# Substitutions in a nanobody against a Rahnella helix-turn-helix protein

The target is a helix-turn-helix domain-containing protein from Rahnella, possibly a single domain of it.

Target sequence: MFAKDYLIIDPSGGGFHRCYEFLRENLNILDPERILIVSSAVDMLMLELLLKKEFKFLKKKSDLVDVERSVEQFIQLQGSAINKEEFNYNITKMEEKVLVMMMSGLSVTSISNILKLSVKTISVHKCNSLRKIGVDASSSSALFFLHKHAVGNRIVR

Starting nanobody, numbered sequentially along the chain: QLQLVESGGGLVQAGGSMRLSCAASGTIIFYRLGWHRQAPGKQRELVARISNVGTSYDDSVKGRFTISRDNTKNTVYLQMNSLKVEDTAVYYCAALDPFYYPGNGPKTYWGQGTQVTVSS

A model of the two together, with the target as the first chain:
Amino acid sequence: MFAKDYLIIDPSGGGFHRCYEFLRENLNILDPERILIVSSAVDMLMLELLLKKEFKFLKKKSDLVDVERSVEQFIQLQGSAINKEEFNYNITKMEEKVLVMMMSGLSVTSISNILKLSVKTISVHKCNSLRKIGVDASSSSALFFLHKHAVGNRIVR
Amino acid sequence: QLQLVESGGGLVQAGGSMRLSCAASGTIIFYRLGWHRQAPGKQRELVARISNVGTSYDDSVKGRFTISRDNTKNTVYLQMNSLKVEDTAVYYCAALDPFYYPGNGPKTYWGQGTQVTVSS
């Protein structure tokens, strides 16, 4: 069903984690060209890095009329091909887990308690994964800021 | 307004190598980046693209050209090896913002271009 229809995903009520898990579980039957994700730029970055698929995104803004026009434009612009030699960022499964939990708004301390690993170990996984994807040095202050503001419902410039 | 500035073009003999650079005024990790070229009297064509997912190349340059980026320097590169006379063109850096903004479609930002001339 979803492979032939358009799907609009707004994770604002469910957060990054639910969006990530839904896409991860359904990528084998979904056509990325027919998916439009309402997200922040940081969410877009992490979804593409972790799922290794390009998607189309709608920036969250306040006006419903503008959203409707953007959806109409997305539907009309169907048919773009995506041909790729995929990167291997060498993100480990634990690094992926830590990143997904952080993107869902959990603190390093909370992640430490849930995974039963030291705060130092969680911080190492965070830092290693961010370095592997090249965001650490160029935007550490911006990424920290976006992490504090990115979960769910806000668009941060 | 993302600004893109190309450099590294010039004259090179066939069989030679050249590296183009594209410096961006802001963080490039949010964009799908590419090199396009336009030969005299021809349409601008995509040569190579790079995103957070991977790379792709026009068939005419596969195995000879390599696109790469340095996210910390906000710079995109095109390494061109085994250059041919038909590679002669103005090369443009491009950045596609993948977001649909309310009221707007996706936007592509372009550099000014850099001339590459391959002599026999």

All structures and effects on binding described here are computed predictions, not measurements.

## F30S, R49H, F99S and Y100I

This design is predicted to bind far more weakly than the starting nanobody, which remains the running best. It gives up aromatic packing by binder Phe30 and Phe99 around target Ala41 and Met44, and by Tyr100 against target Phe74. The salt bridge from Arg49 to target Glu54 also goes, and no reliable binding mode emerges.

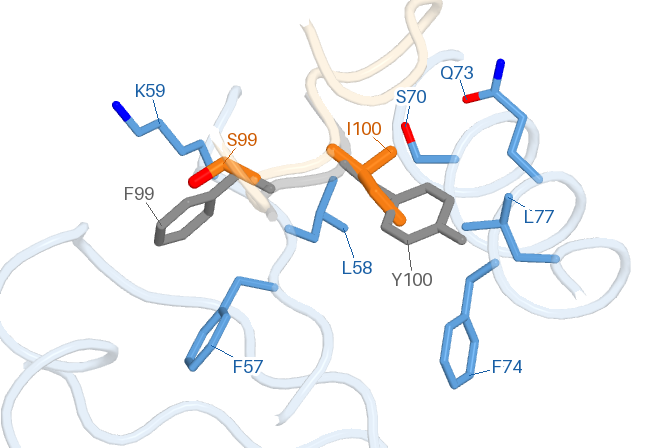
Y100I and F99S near target Phe57, Lys59 and Phe74, with old side chains gray, new ones orange and target residues blue. Only one of the repeated predictions is pictured each time, with dashes for its possible hydrogen bonds; some don't hold up in repeat predictions, and the text doesn't count them.

## F30V, V53Q, S56N and G103N

These substitutions are computed to be strongly unfavorable, leaving the nanobody's placement uncertain. In the running best, Val53 lies against target Glu48 and Lys52 to Glu54, and pairs its backbone with target Phe87. A longer, polar glutamine may fit poorly there, while valine at binder position 30 would cover less of the target helix.

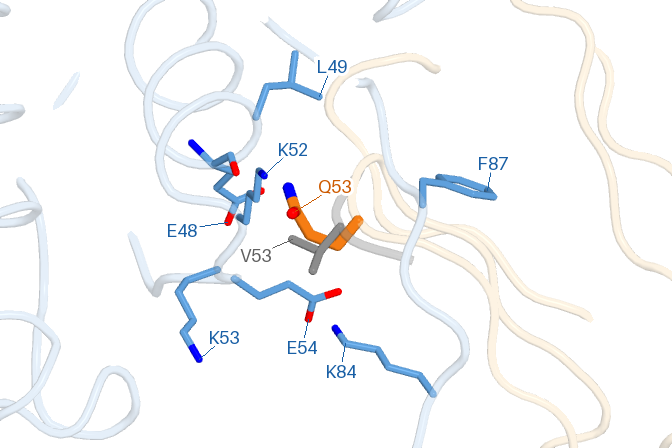
V53Q among target Glu48, Lys52, Glu54 and Phe87.

## N52L and T55L

The pair is predicted to be helpful, and this design becomes the running best. Binder Leu52 keeps the contacts with target Leu49 and Tyr89 and adds Leu45, a hydrophobic setting that plausibly suits leucine better than asparagine. Binder Leu55 adds a backbone hydrogen bond to target Lys84, so either substitution could contribute.

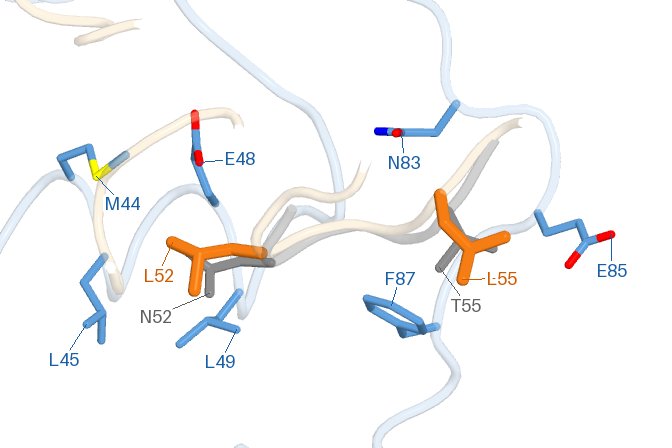
N52L and T55L with target Leu45, Leu49, Glu85 and Phe87.

## G54S and F99L

Predicted binding is essentially unchanged, and neither substitution is kept. Where glycine made little contact, binder Ser54 hydrogen-bonds to target Glu54 and rests against Lys84. Binder Leu99 trades target Met44 for Ser39 and Leu58. Any gain may be offset as binder Arg49 loses its bond to target Asn83 and approaches the like-charged Lys84.

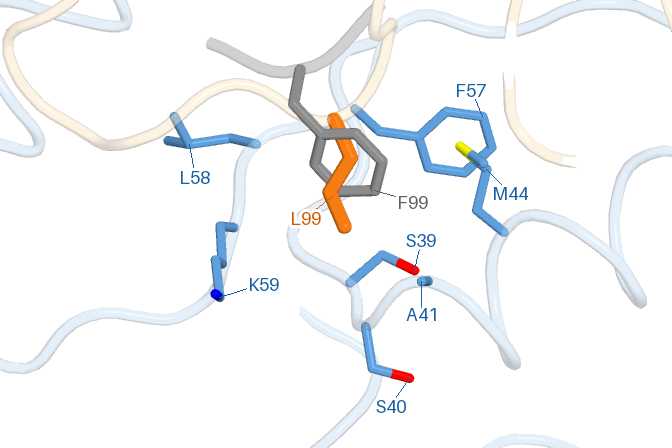
F99L beside target Ser39, Met44, Phe57 and Leu58.

## I29L, R32L, S51M and Y57I

This design ranks far lower than the running best and has no dependable bound structure. Leucine cannot reproduce the salt bridges from binder Arg32 to target Glu48 and Glu54, and methionine lacks the Ser51 hydroxyl that bonds to target Glu54 and Asn83. Depriving this acidic patch of partners is a likely cause.

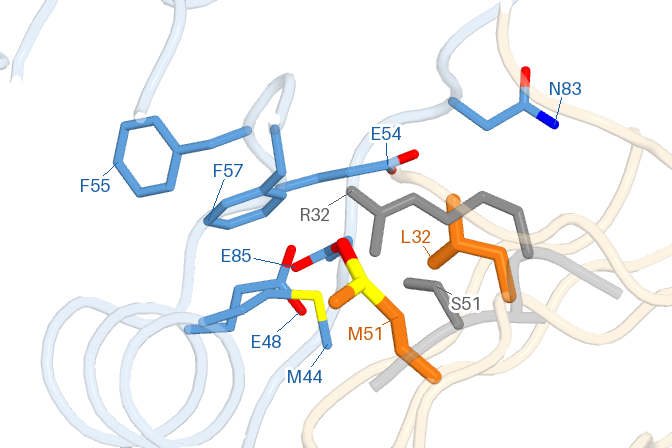
R32L and S51M near target Glu48, Glu54 and Asn83.

## V53K and P102R

With these substitutions the nanobody is predicted to bind far worse, and its position is unresolved. Two long cations replace compact side chains: Val53, whose target neighbors include Lys52 and Lys53, and Pro102, which meets target Leu58 and Asp66. Crowding or charge repulsion may outweigh any attraction to nearby acids.

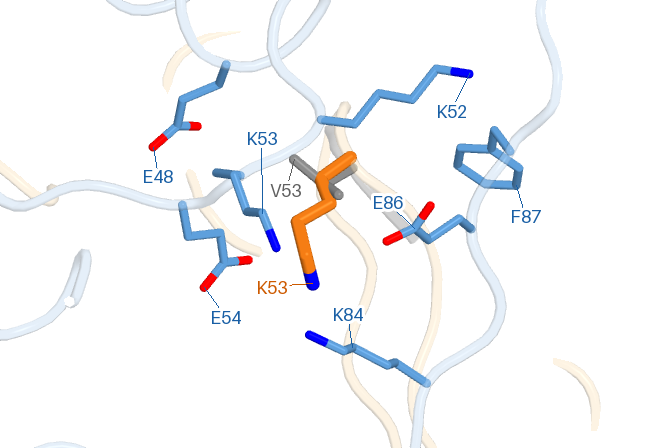
V53K among target Glu48, Lys52, Lys53 and Glu54.

## L52Y, G54Q, F99G and Y100I

The combination is computed to be unfavorable. Binder Gly99 gives up nearly all the phenylalanine's packing, Ile100 loses a backbone bond to target Lys59, and Tyr52 loses target Leu49 and the bond to Tyr89. New interactions, including a hydrogen bond from binder Gln54 to target Glu54, apparently do not compensate.

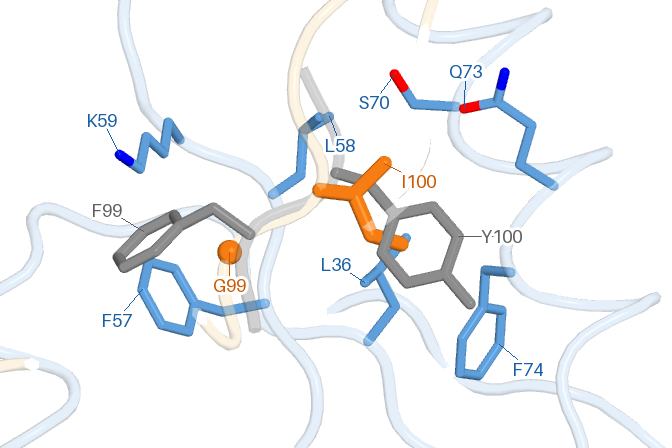
Y100I and F99G with target Phe57, Leu58, Lys59 and Phe74.

## I29V, S51L, V53Q and G103L

Much weaker binding is predicted, with no well-defined complex. Binder Ser51 loses its hydroxyl beside target Glu54, and Val53 again gives way to a longer residue. In the running best, the Gly103 backbone bonds to target Asp66 and Ser70, a close approach that leucine might obstruct.

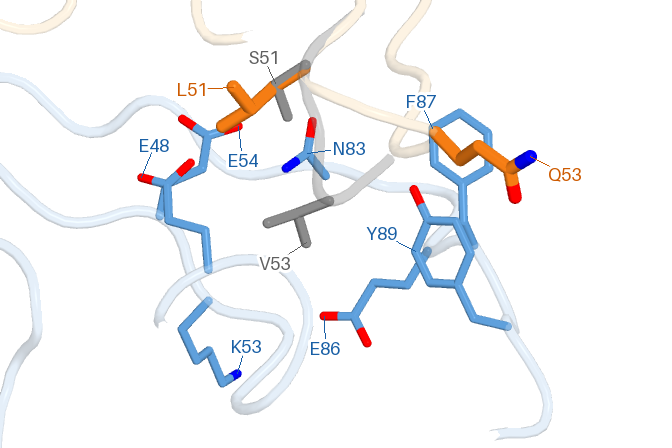
V53Q and S51L, laid onto the earlier design's pose, near target Glu48, Glu54 and Phe87.

## S51R, S56D, Y101F and G103A

These substitutions are predicted to be very harmful, and the new contacts cannot be assigned reliably. Arginine may be too large for the site of binder Ser51 beside target Glu54. Changes to binder Tyr101 and Gly103 could also disturb their backbone bonds to target Ser70.

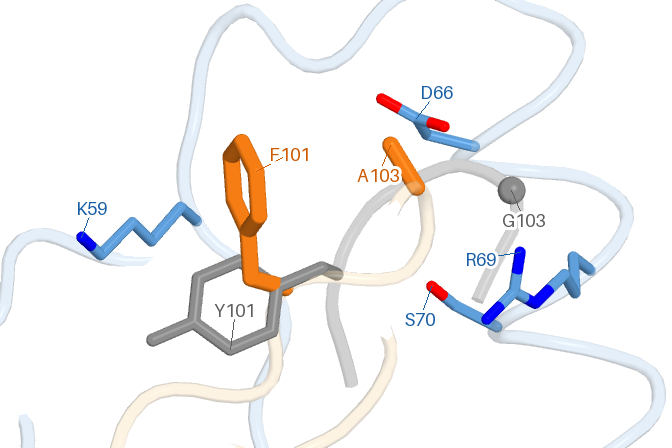
Y101F and G103A beside target Lys59, Asp66, Arg69 and Ser70.

## G54S, L55T, Y100F and P102G

This design is predicted to bind more tightly and becomes the running best. Binder Ser54 bonds to target Glu54, while Phe100 keeps the tyrosine's contacts and adds target Leu36, a suitable partner for a nonpolar ring. The restored Thr55 and new Gly102 both shed contacts. G54S brought no net gain alongside F99L, so the benefit may depend on the other substitutions.

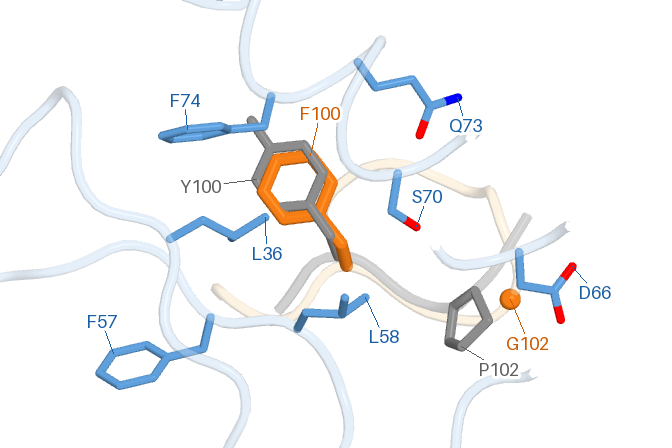
Y100F and P102G with target Leu36, Leu58, Asp66 and Phe74.

## S51A and S54F

The pair is predicted to be harmless but no better, and is not retained. Both binder serines lose their hydrogen bonds to target Glu54, while Phe54 spreads across target Lys52, Lys53, Glu54, Lys84 and Glu86. Packing along these long side chains may make up for the lost bonds.

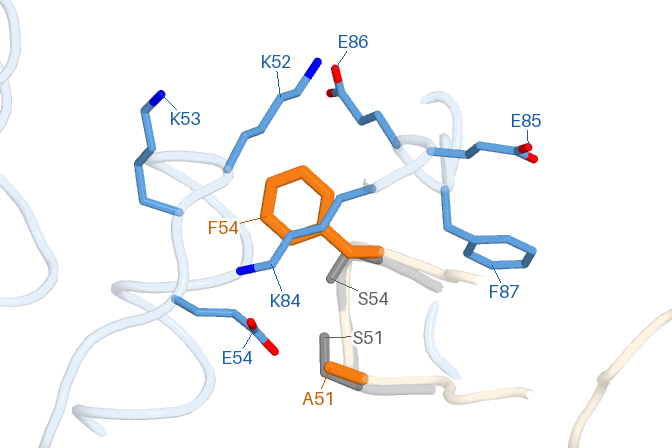
S54F and S51A near target Lys52, Glu54, Lys84 and Glu86.

## I29L, S56T, F99L and K107E

This design ranks higher and is carried forward as the running best. The nanobody shifts: Leu99 gains a backbone bond to target Lys59, while Phe100 loses its bonds to target Phe57 and Lys59. Binder Leu29 exchanges target Ile133 for Val135, Thr56 only grazes the target, and Glu107 makes no lasting contact. The gain cannot be assigned to one substitution.

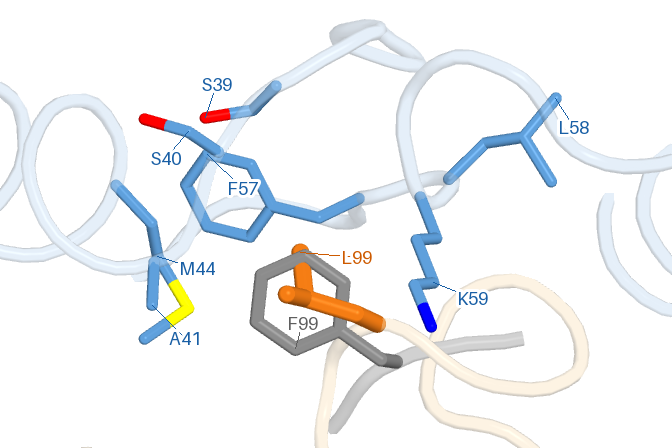
F99L against target Ser39, Ala41, Phe57 and Lys59.

## S54G and T56S

Restoring these starting residues is computed to be strongly unfavorable. Binder Gly54 loses the bond to target Glu54, and Leu52 loses packing against target Tyr89 and Ile133, although Ser56 now rests on target Ile82 and Lys84. Earlier running bests carried both restored residues, so their cost seems to depend on context, and the contacts do not fully explain its size.

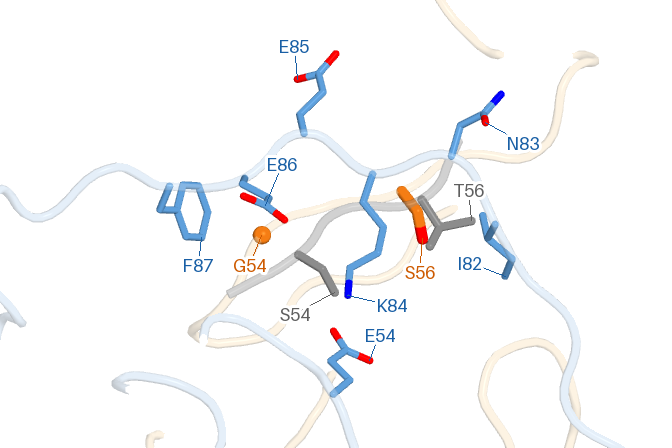
S54G and T56S with target Glu54, Ile82, Lys84 and Glu86.

## F30L, V53M, S54Y and P98F

The resulting design is predicted to bind far worse, without a trustworthy bound arrangement. It removes the binder Phe30 ring from the target helix spanning Ala41 to Leu45 and enlarges three other contacting residues. Crowding is plausible, though the earlier tolerance of Phe54 argues against blaming bulk at that position alone.

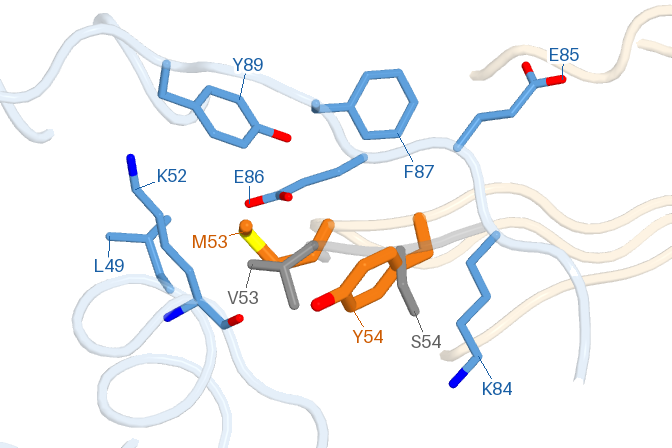
V53M and S54Y near target Lys52, Lys84, Glu86 and Phe87.

## R49K, L52F, F100L and G105P

This design ranks about level with the running best, which stays in place. Binder Phe52 reproduces leucine's packing against target Leu45, Leu49, Tyr89 and Ile133, and binder positions 100 and 105 have little contact to lose. Binder Lys49 drops the salt bridge to target Glu54, suggesting that it is dispensable here.

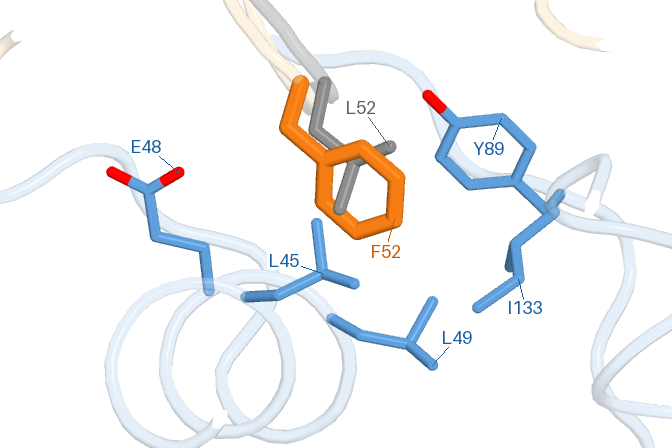
L52F among target Leu45, Leu49, Tyr89 and Ile133.

## S54W, T55N, T56D and N104Q

Together these are predicted to be very harmful, and no binding orientation is convincing. They may disrupt hydrogen bonds from binder Ser54, Thr55 and Asn104 to target Glu54, Glu85 and Lys56, respectively, but their individual effects cannot be separated.

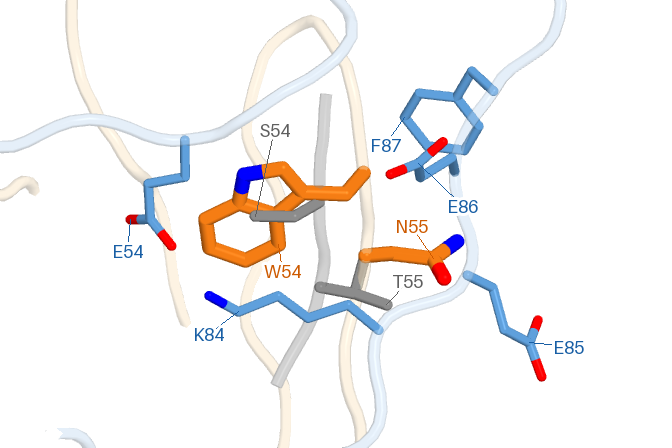
S54W and T55N beside target Glu54, Lys84, Glu85 and Phe87.

## The best design and what the predictions favor

The best design carries I29L, N52L, G54S, S56T, F99L, Y100F, P102G and K107E. It is predicted to bind far better than the starting nanobody, with a confidently modelled interface.

Final sequence: QLQLVESGGGLVQAGGSMRLSCAASGTILFYRLGWHRQAPGKQRELVARISLVSTTYDDSVKGRFTISRDNTKNTVYLQMNSLKVEDTAVYYCAALDPLFYGGNGPETYWGQGTQVTVSS

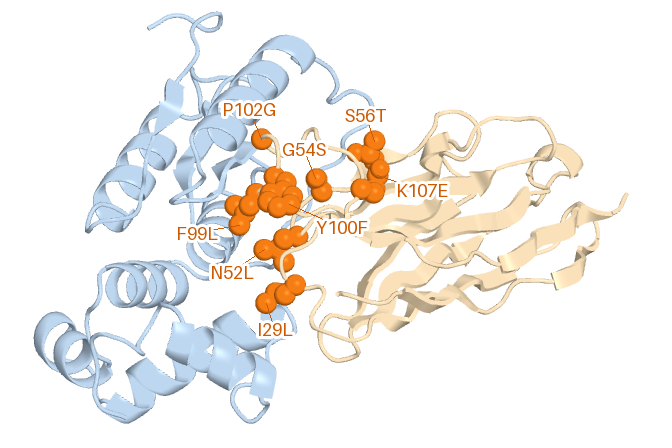
The final complex, with the target pale blue, the binder pale orange and side chains that differ from the start as orange spheres.

Because substitutions always come in groups, preferences at single positions are inferences. The predictions favor hydrophobic cover for the target helix from Ala41 to Leu49, supplied by binder Leu29, Phe30, and leucine or phenylalanine at positions 52 and 99. Target Glu48 and Glu54 are best met by binder Arg32, with a small residue at 51 and serine, or possibly phenylalanine, at 54. Backbone pairing secures binder Val53 and Thr55 to target Phe87 and Glu85, and binder Leu99 and Gly102 to target Lys59 and Phe57.

The predictions disfavor designs that replace binder Phe30, Arg32, Val53 or Gly103, enlarge Ser51, put aspartate at 56, or shrink position 99 to serine or glycine.